# Nanobody substitutions against quinol monooxygenase YgiN

Target, bacterial quinol monooxygenase YgiN: MVKVGLFVRLEARPGKEADVEAFLRDGLAVVQQELATITWYAIKLGPSTYGIFDTFADDAGRQAHLTGRVAAALMGRADELLSQVPVIEKIDILAAK

Starting nanobody, numbered sequentially along the chain: EVQLLESGGGEVQPGGSLRLSCAASGFTLSDYIMSWYRQAPGKQREWVSTITRDGFTTYAESVKGRFTISRDNAKNTLYLQMSSLRAEDTAVYYCAKFVQIPLSDNRLILYYAYWGQGTLVTVKP

Here is the predicted structure of the unmutated complex.
Amino acid sequence: MVKVGLFVRLEARPGKEADVEAFLRDGLAVVQQELATITWYAIKLGPSTYGIFDTFADDAGRQAHLTGRVAAALMGRADELLSQVPVIEKIDILAAK
Amino acid sequence: EVQLLESGGGEVQPGGSLRLSCAASGFTLSDYIMSWYRQAPGKQREWVSTITRDGFTTYAESVKGRFTISRDNAKNTLYLQMSSLRAEDTAVYYCAKFVQIPLSDNRLILYYAYWGQGTLVTVKP
């Protein structure tokens, strides 16, 4: 049962939109190895705006994700790909299906 | 107190090799995501390589196949083995520790911090 989540917007630099999409699609295989990450969605919010929404059973699982391989890969390429520093929102899950 | 000390730089011919070291103190290096960055004269700092807590490694495309990141947990030291060096690899190299910086109770950013003085690598023409 999921109780907590994360949401982050990823604003692509002009001309980097396809690279951000490829990065996000590649992230699925990496995150599949994270046992504590219950759901993980890579999303497109607009022409240059993307996001990640994910859910966890507890804070420990969320913290493991924040220090995991996807987070590391994102931060390694953030200066290259993104026009803004990603701000990560910690969320409480009020209801889930 | 967290400190990082880079060493091992020097002058090298094209095609040569160097191993850079990053001695960590004030924390257990293997508990964190660690990275190498470099900065060439007149350019912005550029990500080079990352090693995660569980040992997964990633590389910038410009160095893939030529550089290897590793660590020695007993020595609390991060390494960058560089081979097939080119003129464009000339830069000051830095190591960095992954941190979370709270902005509010429920918002944060991820950041690489605790840069040392760096170590200069010069690849001769």

All structures and binding outcomes described here were predicted rather than measured.

## F56L+L108I

The first candidate combined F56L in CDR2 with L108I in CDR3, and the calculation disfavored it against the starting design, which remained the baseline. L56 still lay against target R69, and I108 kept the leucine's contacts with target L66, I88 and K90. However, the salt bridge from binder D54 to target R69 disappeared, a possible cost that this pairing could not assign to either substitution.

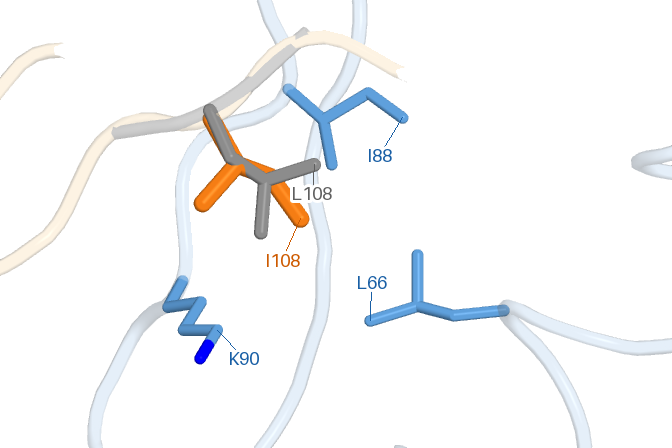
L108I, with the old side chain in gray, the new one in orange and target L66, I88 and K90 in blue. In every panel, a dashed line is a polar contact in that particular model; the discussion ignores those that don't recur across predictions.

## I109L

The CDR3 substitution I109L made little difference to the calculation and was not kept. Isoleucine touched target V85 and V87, whereas leucine reached only V87. Gains elsewhere, including a hydrogen bond from binder Y37 to the backbone of target G76, may have compensated.

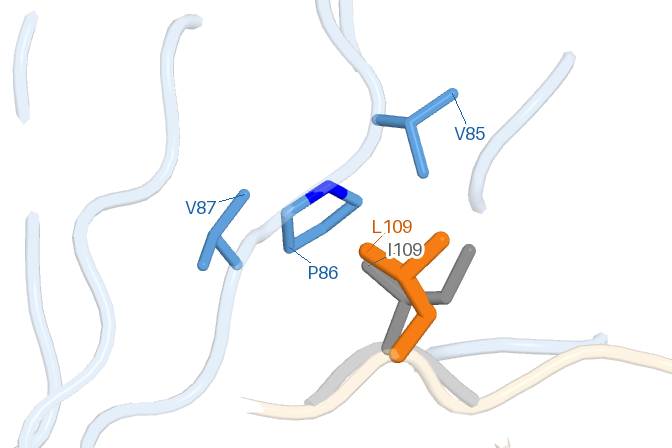
I109L beside target V85, P86 and V87.

## D54W

The calculation strongly disfavored D54W in CDR2. Aspartate had formed a salt bridge with target R69, which a bulky, neutral indole cannot replace. The candidate could not be placed reliably on the target, so the lost charge pair was only a plausible explanation.

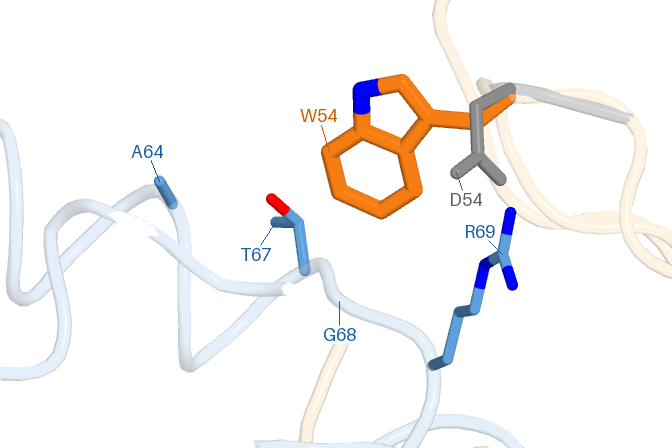
D54W superimposed on the baseline pose, near target T67, G68 and R69.

## F56E

F56E in CDR2 was disfavored. Glutamate preserved the contact with target R69 and added a salt bridge to it. With binder D54 already supplying a countercharge in the baseline, an aromatic surface beside this arginine was probably worth more than another carboxylate, which is costly to desolvate.

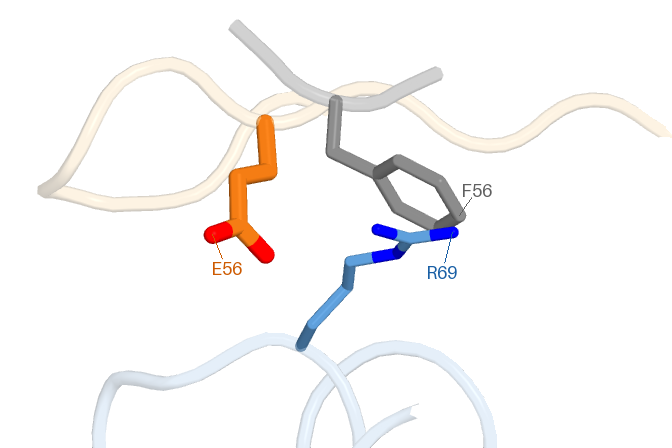
F56E next to target R69.

## R107L

R107L in CDR3 ranked about level with the baseline, which stayed in place. Leucine retained the arginine's contact with target V87 and also touched E89, suggesting that nonpolar packing sufficed here without a positive charge.

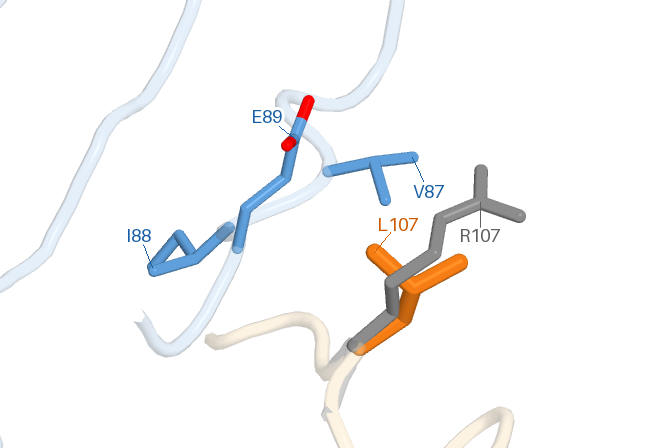
R107L alongside target V87, I88 and E89.

## Q100Y

The candidate carrying Q100Y in CDR3 was disfavored. Glutamine had hydrogen-bonded to target Q63 and rested against L66. Tyrosine bonded instead to the L66 backbone and extended its packing to target M75 and I88. Meanwhile, binder L108 lost its packing against I88, so the ring may have competed for space that the leucine already used well.

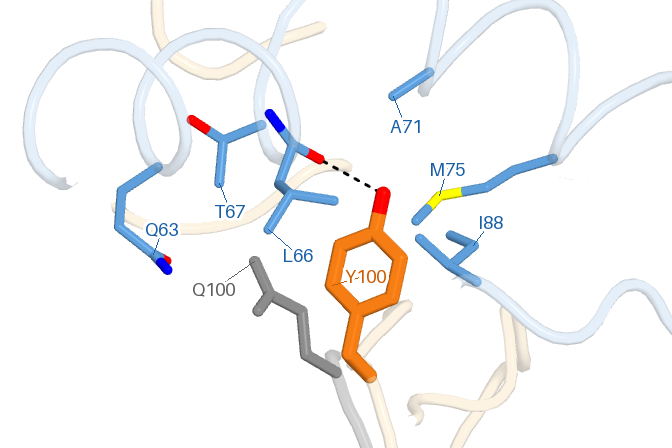
Q100Y among target Q63, L66, M75 and I88.

## Q100M

Q100M was neither favored nor disfavored, and glutamine was retained. Methionine stayed against target L66 but gave up the hydrogen bond to Q63. That bond therefore seemed dispensable when a flexible side chain of similar length occupied the position.

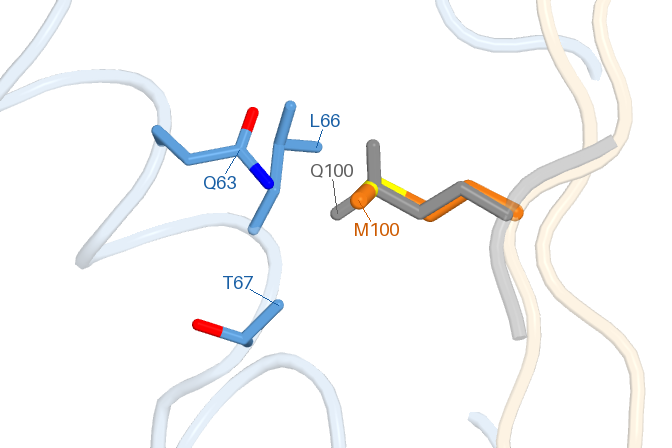
Q100M near target Q63, L66 and T67.

## Q100N+L108W

Together, the CDR3 substitutions Q100N+L108W were strongly disfavored. The shorter N100 made no consistent contact with the target. W108 kept the backbone hydrogen bond to target I88 and the contact with K90, but no longer packed against L66 or I88. Binder T52 and I109 also lost contact with target R69 and V87, respectively. Insufficient reach at 100, excess bulk at 108, or both could have been responsible.

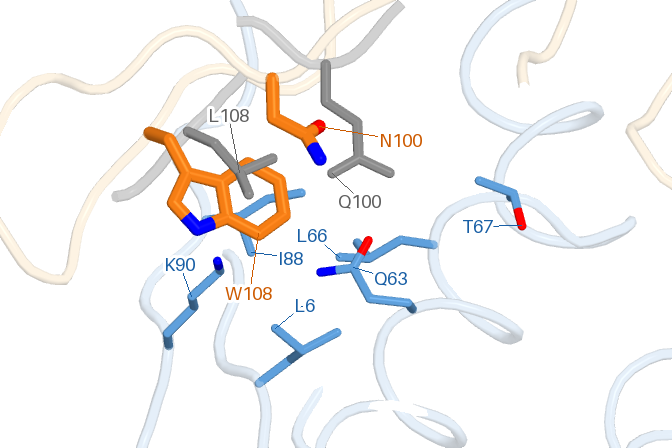
Q100N+L108W with target Q63, L66, I88 and K90.

## Y112W

The calculation favored Y112W in CDR3, and this candidate became the baseline. Like tyrosine, tryptophan lay against target M75, but it also formed a hydrogen bond to that residue's backbone. The indole's combination of a broad nonpolar face and an NH donor probably suited this part of the helix.

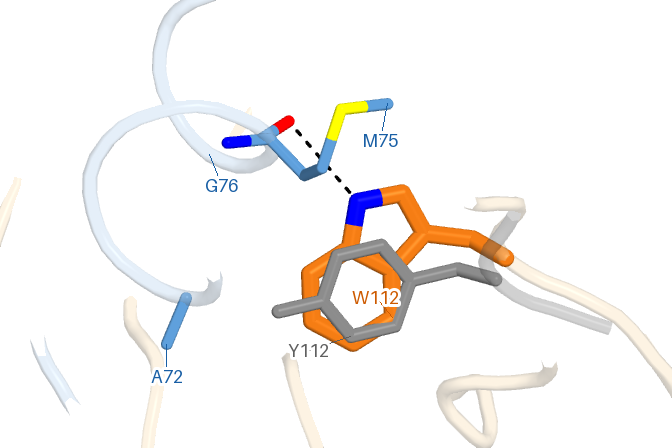
Y112W beside target A72, M75 and G76.

## Q100Y+W112S

Q100Y+W112S was disfavored relative to the new baseline. Y100 again reached target M75 and I88, while binder L108 lost its packing against L66 and I88. The small S112 preserved neither of the tryptophan's interactions with M75. Because Q100Y had already been disfavored alone, the serine's share of the decline was unclear.

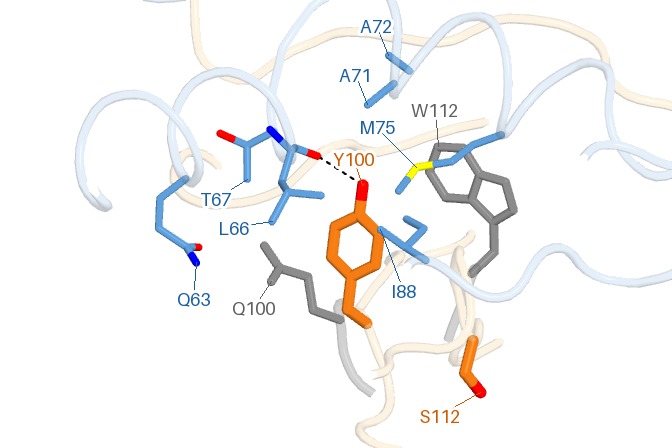
Q100Y+W112S among target L66, A72, M75 and I88.

## F98W

F98W in CDR3 was heavily disfavored. Phenylalanine had sat against target A71 and M75 in the baseline, whereas tryptophan contacted L66 instead. Binder W112 also lost both its packing and its hydrogen bond with M75. The larger ring apparently could not fit without disturbing the arrangement around this methionine.

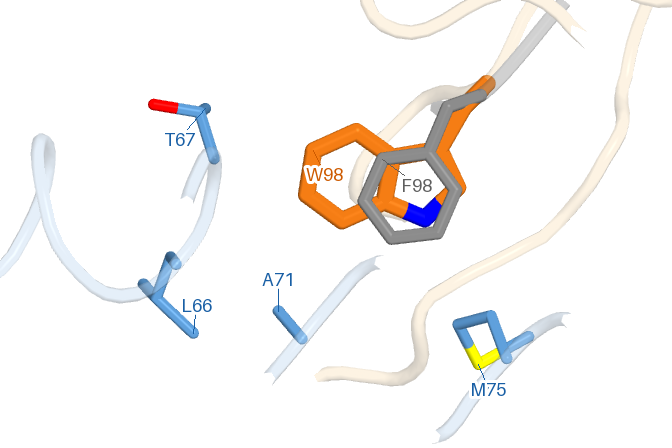
F98W with target L66, A71 and M75.

## L108I

On its own, L108I left the ranking essentially unchanged and was not adopted. Isoleucine reproduced the packing against target L66, I88 and K90, along with the backbone hydrogen bond to I88. This pointed to F56L as the likelier liability in the first candidate, although the baselines differed at position 112.

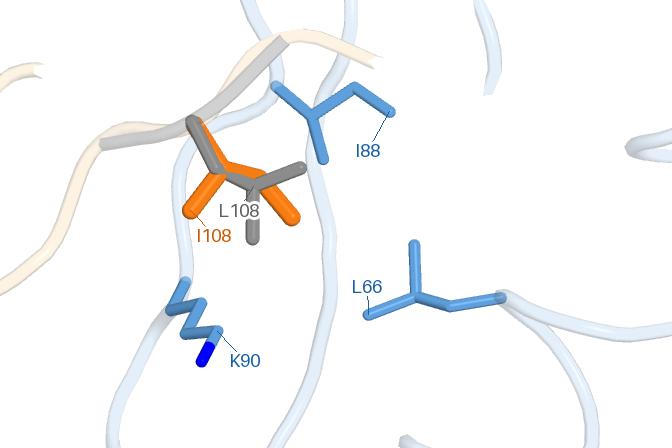
L108I against target L66, I88 and K90.

## F56W

F56W was favored and joined Y112W in the baseline. Where phenylalanine had touched only target R69, tryptophan also reached V30 and A73. The larger aromatic surface plausibly covered more of the helical face while remaining a good partner for arginine, consistent with the poorer showing of the glutamate and leucine candidates at this position.

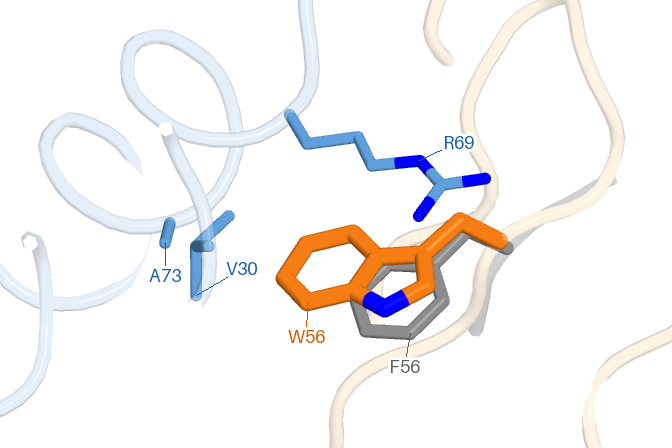
F56W beside target V30, R69 and A73.

## T52D

The CDR2 substitution T52D was strongly disfavored by the calculation. Aspartate kept the threonine's contact with target R69 and added a salt bridge. However, binder framework residue W47 lost contact with target G76 and R77, and binder Y37 lost a hydrogen bond to the M75 backbone. Another acid near binder D54 may have shifted the pose at the framework's expense.

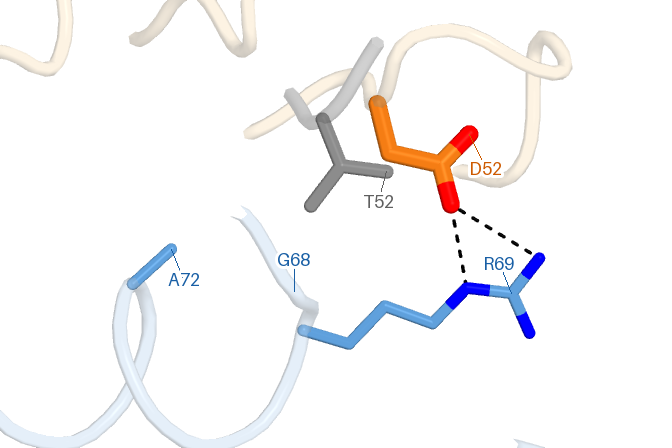
T52D near target G68, R69 and A72.

## N106D+W112N

The calculation showed no clear preference between N106D+W112N in CDR3 and the baseline, which was kept. D106 maintained the hydrogen bond to target K90, a backbone interaction requiring no particular side chain. N112 only grazed target M75, and both it and binder Y37 lacked the baseline's hydrogen bonds to that residue. Given the earlier benefit of tryptophan, the contacts did not explain this tolerance.

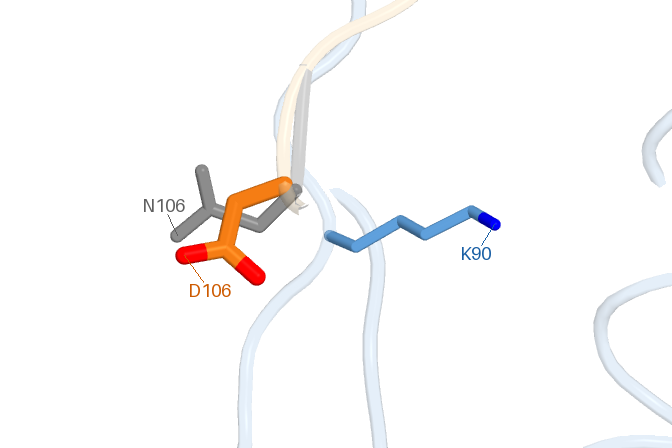
N106D next to target K90.

## F98L+Y111K

The CDR3 pair F98L+Y111K was favored and carried forward. L98 stayed against target M75 but no longer reached A71, and neither tyrosine nor lysine at 111 made a persistent target contact. Binder T50 gained a contact with target A72, while Y37 lost its hydrogen bond to the M75 backbone. A smaller residue at 98 may have fitted more easily, in keeping with the F98W result, but neither substitution was tested alone.

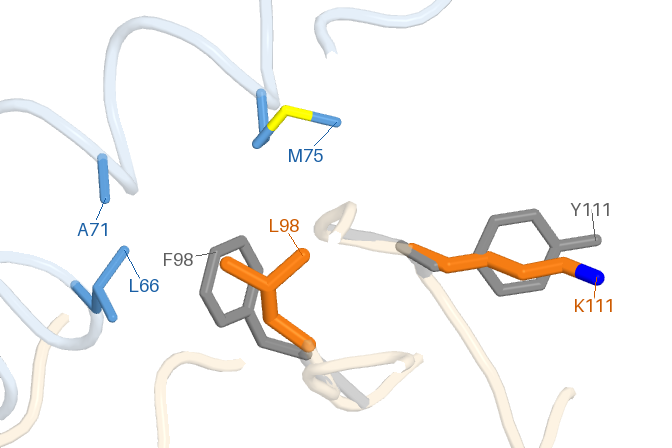
F98L+Y111K with target L66, A71 and M75.

## F56W+F98L+Y111K+Y112W

The best design overall carried F56W+F98L+Y111K+Y112W. The calculation favored it strongly over the starting nanobody, and its interface was predicted with confidence.

Final sequence: EVQLLESGGGEVQPGGSLRLSCAASGFTLSDYIMSWYRQAPGKQREWVSTITRDGWTTYAESVKGRFTISRDNAKNTLYLQMSSLRAEDTAVYYCAKLVQIPLSDNRLILKWAYWGQGTLVTVKP

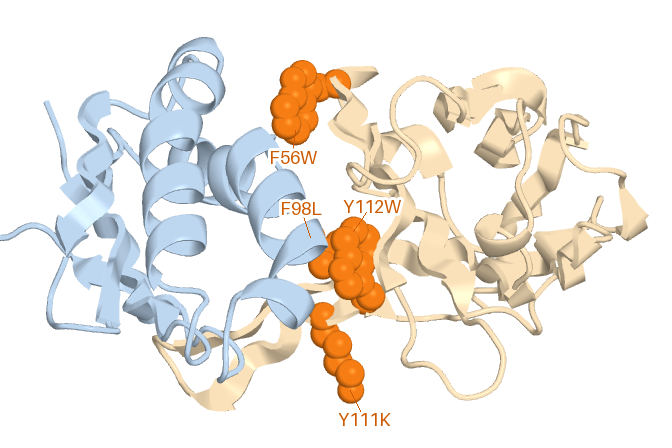
The final complex, with the target in pale blue, the binder in pale orange and the substituted side chains as orange spheres.

On the target's helical face, the predictions favored surrounding R69 with an acid at binder position 54, a large aromatic at 56 and a neutral threonine at 52. Around target M75, they favored moderately sized hydrophobic residues, binder L98 (tested only with K111) and L110. Tryptophan was preferred to tyrosine at 112, although asparagine was tolerated alongside N106D.

Along the target's strand, binder positions 106 and 108 supplied backbone hydrogen bonds to K90 and I88. Leucine and isoleucine served about equally at 108 and 109, as did arginine and leucine at 107. Position 100 accepted a flexible glutamine or methionine against target L66.

The calculation disfavored extra acids at binder positions 52 and 56, tryptophan at 54 or 98, tyrosine at 100, and the Q100N+L108W pair. An added salt bridge or hydrogen bond did not ensure better predicted binding, particularly when existing packing was lost along the way.